Substitutions in a minibinder against a bacterial CSD domain-containing protein

Target sequence: MPTGKVKWYDVEKGFGFLSQDEGEDVYVRSSALPKGVEGLKPGQRVEFGMAAGRRGPQALSLKLLEPPQSVRGGERQGHKESAPQQPRKNPDDLHGMIEDMITLLEATVQPDLRKGKYPDRKMSQRIAEVVRGVARELDH

Starting binder, 68 residues: SIREKARAMVRERLPGMSPEQQEFFLDAFEDFWEENGEDAAEEEDEEARRKILAQLLLFLLQYRLYSQ

Backbone model:
Amino acid sequence: MPTGKVKWYDVEKGFGFLSQDEGEDVYVRSSALPKGVEGLKPGQRVEFGMAAGRRGPQALSLKLLEPPQSVRGGERQGHKESAPQQPRKNPDDLHGMIEDMITLLEATVQPDLRKGKYPDRKMSQRIAEVVRGVARELDH
Amino acid sequence: SIREKARAMVRERLPGMSPEQQEFFLDAFEDFWEENGEDAAEEEDEEARRKILAQLLLFLLQYRLYSQ
């Protein structure tokens, strides 16, 4: 998953930017913040989903990681990686994800293989990433 | 159009999405499509239509994986 730091966030305007460890800045809106989080502070480390937007990449489903320095040391997610990183998808969402994955494979990988060709490398890498994500949801 | 196809799919597969969230998704998809799908177009070619659908599904799956 992409990670980075909060560059700045304006609570009154409801948006801000994140800096990625590699790549360009990522736009974030208030709708991407976790429940109970009203704002972000510069320097907080975050993990987030990413989608393309009209102003460049946009963050989705942001999660706060351990802040490296200033903020609240006491409210870190306990001492374990098992802290709430991502809620389990409910059965209806997982069902839809599985259906979409099957349709995607039929539309992309299968036609090339039926013709004796390997699928496009970049497309294959993106599909593999998504397949691994779905597999994690099935596993837990 | 690509946007209209995406809107129909979002409505069907993500019915809980508010109109505001739907607009953001459609904007993001159009930006993604223009950067990655340069020649899909209005071909009657079935293969081209499948590629459009594939890009939309890939984008939608990535969105679902990272959304709460």

All structures and binding outcomes here are computed predictions, not assay measurements.

The first candidate carries Phe24Tyr in the binder's second helix, where the phenylalanine lies against target Arg29. After this substitution, the binder likely binds as before. The model cannot place it reliably, so the added hydroxyl has no identifiable role, and the starting design is kept.

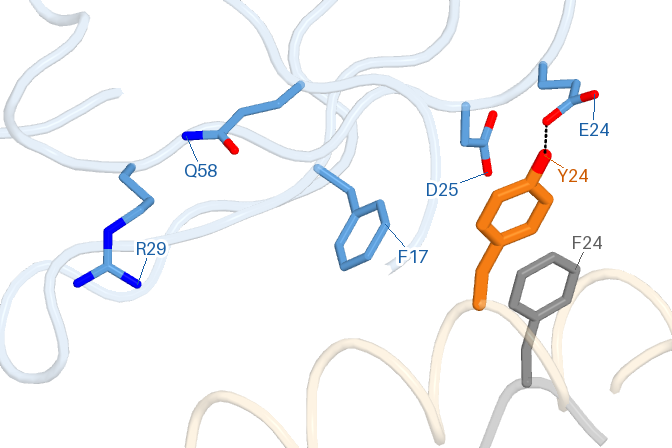
Phe24Tyr near target Phe17, Asp25 and Arg29, with the old side chain gray, the new one orange and target residues blue. Only one of the repeated predictions is pictured each time, with dashes for its possible hydrogen bonds; the text follows the consensus of the predictions, so the two can differ.

Leu65Asp alters the third helix, where the leucine packs against target Met97, Val130 and Gly133 and its backbone hydrogen-bonds to Gln86. The predicted association is disfavored relative to the starting design, which is kept. No dependable bound arrangement emerges, but a carboxylate probably suits this nonpolar patch poorly because burying it means stripping away water.

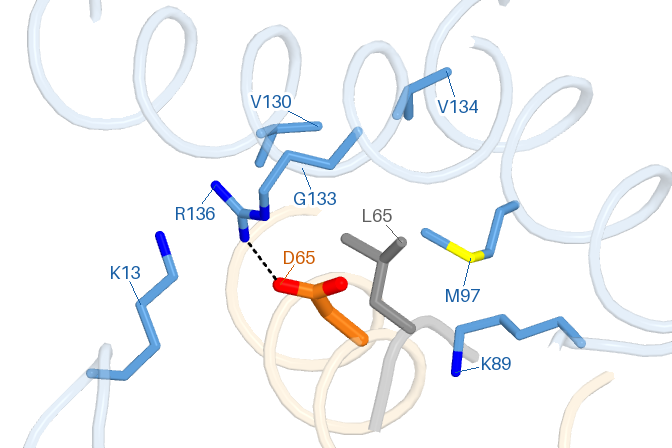
Leu65Asp with target Met97, Val130, Gly133 and Val134.

Gln21Met replaces a second-helix residue that has no consistent contact with the target. Predicted affinity holds steady, and the substitution is set aside. The binder's placement is too uncertain to show what methionine touches.

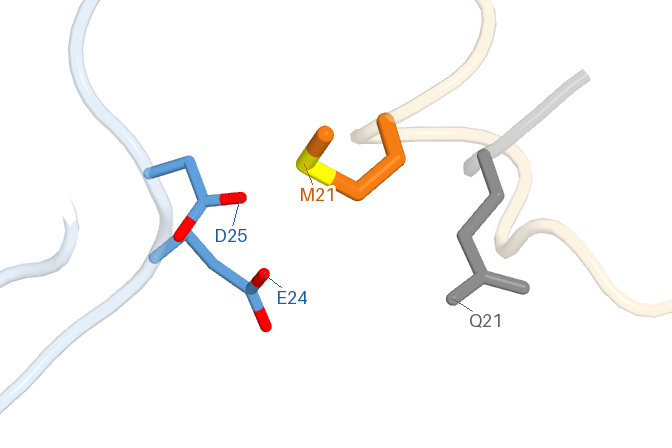
Gln21Met with target Glu24 and Asp25.

Gln62Glu adds a negative charge to the third helix, where the glutamine rests on target Val130. The predicted binding verdict is an improvement, making this the best design so far. Glu62 forms a salt bridge with target Arg126, although it also lies near the like-charged Asp10. The binder shifts: its Asp31 and Glu35 pair with target Arg55 and Arg29, and its Tyr63 meets Trp8, while its Ala54 and Arg64 lose their packing on Thr108 and Gly96. The new charge pair may anchor this arrangement.

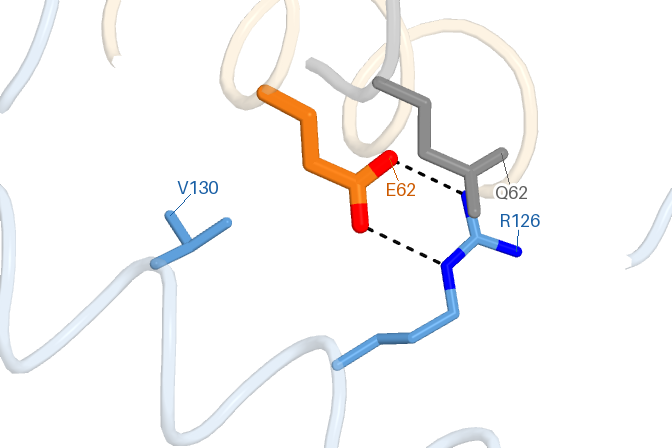
Gln62Glu with target Arg126 and Val130, the old binder laid onto the new pose.

Ala54Leu enlarges a third-helix residue that only grazes target Leu104, Ala107 and Thr108. The computed affinity moves upward, and Leu54 is carried forward with Glu62. The leucine packs on target Ala107, plausibly covering nonpolar surface that alanine is too short to reach. Farther along the helix, binder Leu65 gains contact with target Val134 and Tyr66 hydrogen-bonds to the Gly133 backbone, although Leu58 leaves target Ile127.

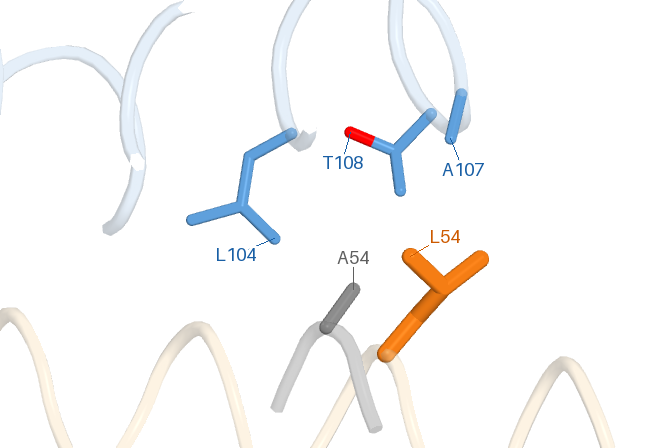
Ala54Leu with target Leu104, Ala107 and Thr108.

Glu62Gln restores the original amide where the glutamate pairs with target Arg126 and sits near Asp10. After this substitution, the binder likely binds much more loosely, so Glu62 stays. The model no longer settles on a bound arrangement. Because the two side chains are similar in size, the comparisons in both directions suggest that the charge itself matters.

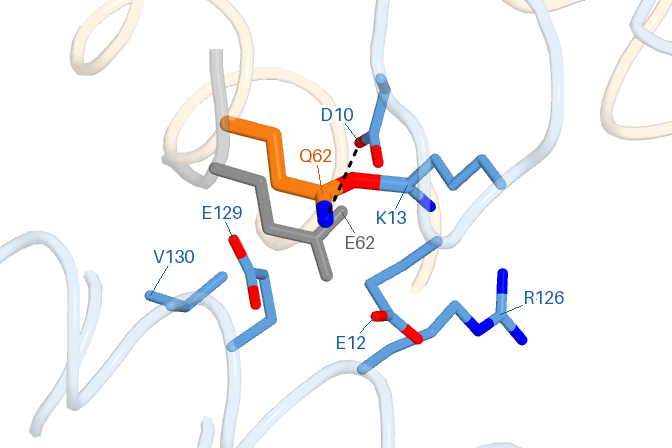
Glu62Gln with target Asp10, Lys13, Arg126 and Val130.

Gln21Met is next tested with Leu54 and Glu62 present, where the glutamine just brushes target Asp25. The predicted association is on par with the best design so far, which is retained. Methionine packs against target Phe17 and Asp25, and binder Asp31 gains a salt bridge with Arg29. These added contacts bring no evident benefit.

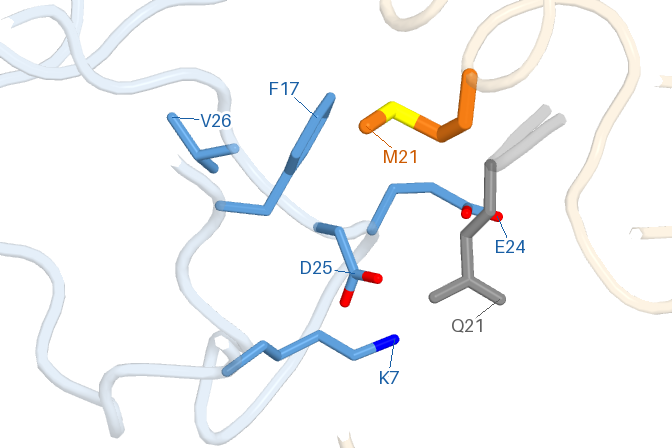
Gln21Met with target Phe17, Asp25 and Val26.

Phe24Tyr is tested in the same background, where the phenylalanine now lies on target Phe17. Predicted affinity goes up, and Tyr24 is adopted. The binder shifts, and the tyrosine packs on target Tyr27, Arg55 and Gly56 and hydrogen-bonds to the Gly56 backbone. Binder Glu23 and Asp31 form salt bridges with target Arg55 and Arg29, while Ala28 leaves Phe17. A ring bearing a hydroxyl can both pack against this target loop and bond to it. Since the same substitution is neutral in the starting design, its value probably depends on the placement established by the intervening changes.

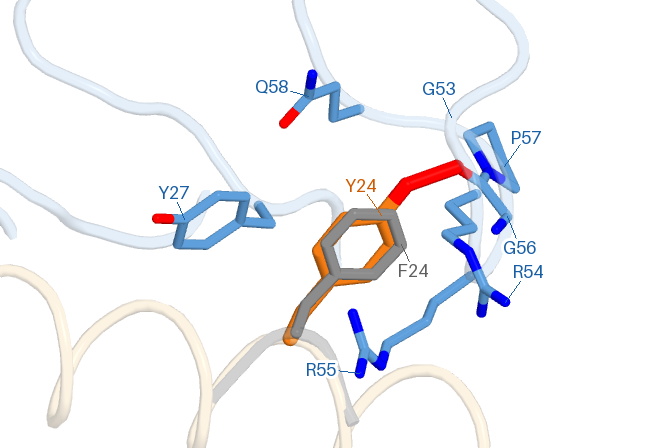
Phe24Tyr with target Tyr27, Arg55 and Gly56, the old binder laid onto the new pose.

Ala28Gly removes a second-helix methyl group that contacts target Phe15 and Tyr27. The modelled binding verdict is an improvement, and Gly28 joins the best design so far. Glycine makes only glancing contact with Phe15, but binder Phe25 now packs on target Phe17, and Phe59 on Trp8 and Asp10. Binder Asp31 and Glu62 lose salt bridges to target Arg29 and Lys13, and Phe32 leaves Arg126. Glycine usually destabilizes a helix, but here the freed space may let neighboring rings settle against the target's aromatic strands.

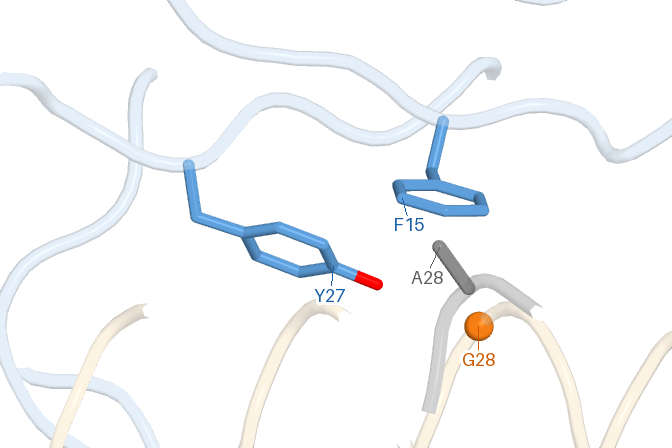
Ala28Gly with target Phe15 and Tyr27.

Glu20Ser and Gln21Met enter together near the start of the second helix. The glutamate lies against target Arg55, while the glutamine touches Phe17 and hydrogen-bonds to the Asp25 backbone. The predicted affinity moves upward, and both substitutions are kept. Ser20 hydrogen-bonds to the backbone of target Arg55, and Met21 spreads across Phe17, Asp25, Val26, Tyr27 and Pro57. Binder Glu62 regains target Lys13 and Tyr63 reaches Phe17, while Phe59 leaves Trp8 and Asp10. A short polar residue beside a flexible nonpolar one may fit this surface more closely. Neither can be credited separately, since Ser20 is not tested alone and Met21 alone is neutral in earlier backgrounds.

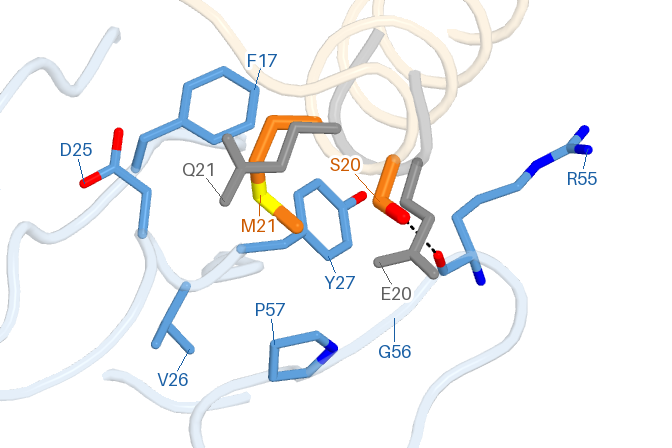
Glu20Ser and Gln21Met with target Phe17, Asp25, Val26, Tyr27, Arg55 and Pro57.

Tyr63His changes a third-helix ring that packs against target Trp8 and Phe17. After this substitution, the binder likely binds far more loosely, and Tyr63 is retained. No reliable placement is found. The smaller, more polar histidine probably covers this aromatic patch less well.

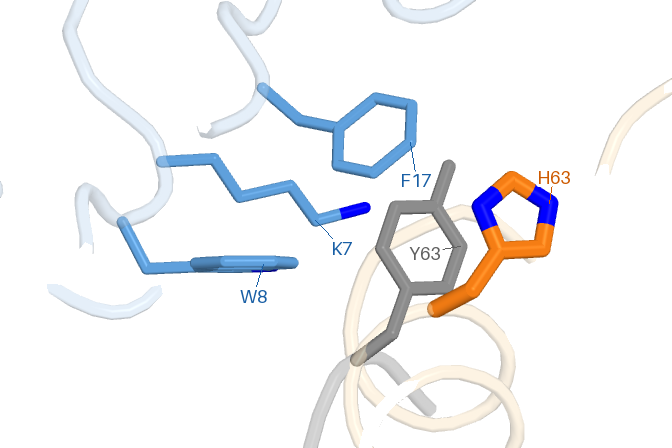
Tyr63His with target Lys7, Trp8 and Phe17.

The next candidate combines Glu4Ala in the first helix with Tyr66Gln at the end of the third. The glutamate has no lasting target contact, whereas the tyrosine hydrogen-bonds to both the side chain and backbone of target Glu129. The predicted association is on par with the best design so far, and neither substitution is adopted. Ala4 also stays clear of the target, and Gln66 hydrogen-bonds to Trp8. One polar contact may be compensating for the loss of others.

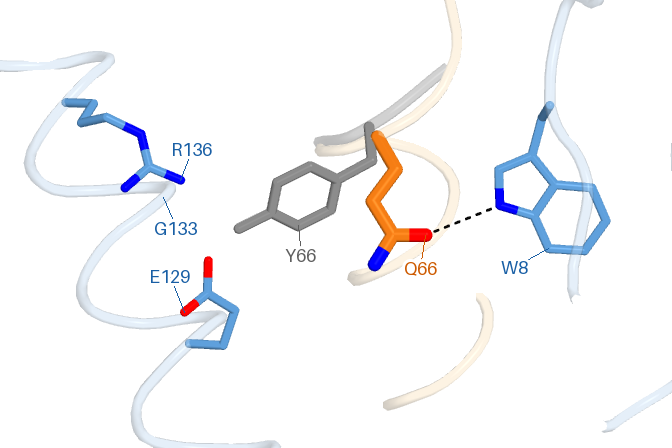
Tyr66Gln with target Trp8, Glu129, Gly133 and Arg136.

Phe29Ile and Phe59Glu replace rings in the second and third helices. Phe29 only skims target Phe15, while Phe59 packs against Lys13 and Phe15. Predicted affinity goes down sharply, and both phenylalanines stay. Ile29 has no stable target contact, and Glu59 pairs with target Arg55 as the binder shifts. Binder Met17 loses target Phe17, and Ser20 loses its backbone bond to Arg55. The new salt bridge apparently cannot replace the lost packing, although either substitution could be responsible, perhaps also by disturbing the binder's own fold.

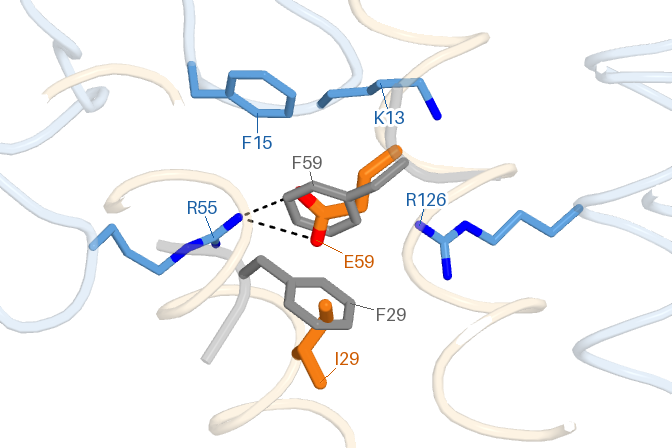
Phe29Ile and Phe59Glu with target Lys13, Phe15, Arg55 and Arg126.

Asp27Trp replaces a second-helix carboxylate that forms a salt bridge with target Arg55. The predicted binding verdict is markedly worse, so Asp27 remains. Tryptophan packs on Arg55 but cannot balance its charge. Binder Met17, Ser20 and Met21 lose contacts with target Phe17, Arg55 and Val26, respectively. Binder Phe25 reaches target Trp8, and Asp31 and Glu35 pair with Arg29, but these gains seem not to offset the lost charge pair and the disturbance from a bulky ring.

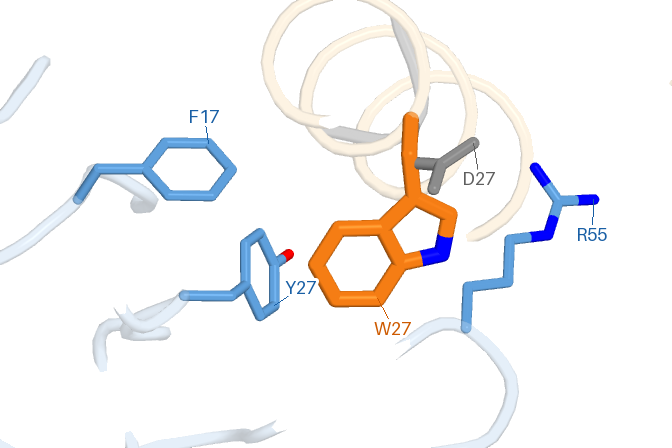
Asp27Trp with target Phe17, Tyr27 and Arg55, the old binder laid onto the new pose.

Gln55Asn shortens a third-helix side chain that hydrogen-bonds to target Arg126. The computed affinity does not move appreciably, and Gln55 is kept. Asparagine makes only slight contact with target Met123 and Arg126. The hydrogen bond therefore seems dispensable, perhaps because binder Glu62 also engages this arginine.

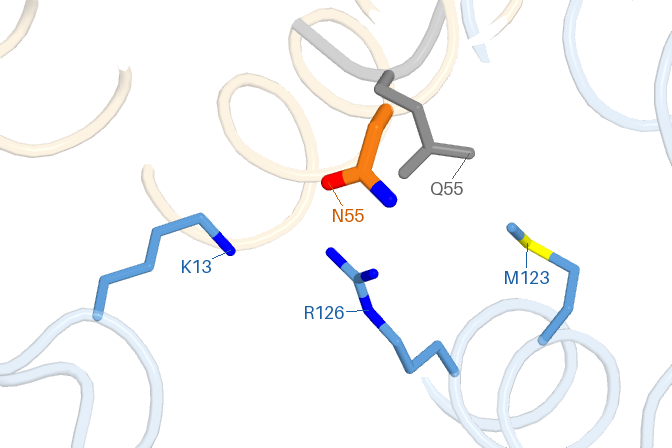
Gln55Asn with target Lys13, Met123 and Arg126.

Ile52Val trims a third-helix residue with no persistent target contact. After this substitution, the binder likely binds as before, and Ile52 is retained. Valine also lies away from the interface, consistent with the neutral result. Elsewhere, the backbone of binder Leu65 gains a hydrogen bond to target Arg136, while Met21 loses Pro57.

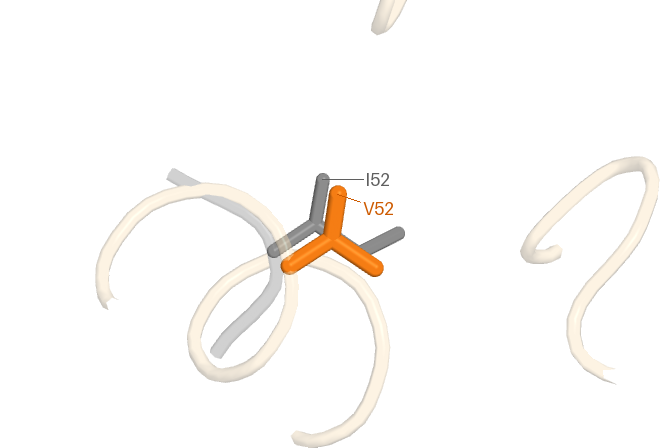
Ile52Val, with no target residue close enough to be drawn.

The best design overall is the candidate that introduces Glu20Ser and Gln21Met, and it also carries Phe24Tyr, Ala28Gly, Ala54Leu and Gln62Glu. It is predicted to bind far better than the starting design, with a confidently modelled interface.

Final binder sequence: SIREKARAMVRERLPGMSPSMQEYFLDGFEDFWEENGEDAAEEEDEEARRKILLQLLLFLLEYRLYSQ

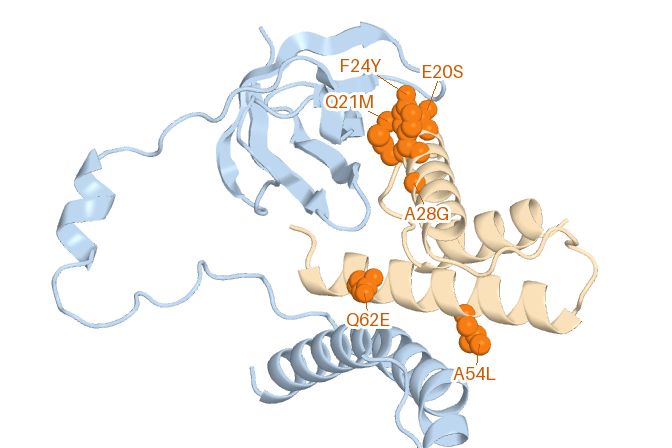
The whole final complex, with the target pale blue, the binder pale orange and side chains that differ from the start as orange spheres.

The predictions favor a binder that engages both the target's helices and its aromatic strands. Binder leucines 54, 57, 58, 61 and 65 cover the helical surface around target Met97, Leu104, Ala107 and Val130, with leucine preferred to alanine at 54 and to aspartate at 65. Binder Arg13 and Arg64 pair with target Asp100, though neither is tested by substitution. On the strands, the predictions favor a large aromatic residue at binder position 63 against target Trp8 and Phe17, with glycine at 28 and supporting packing from Phe25 and Phe59.

The target's basic residues are best met by glutamate at binder position 62, facing Lys13 and Arg126, and aspartate at 27, facing Arg55. Tyr24 and the Ser20 and Met21 pair fit against the Arg55 loop and the neighboring strands. Binder positions 4, 52, 55 and 66 appear to tolerate the substitutions tried. The predictions disfavor placing a charge on the nonpolar patch at 65, removing the charge at 62, exchanging Asp27 for a bulky ring, replacing Tyr63 with histidine, and giving up Phe29 and Phe59 together.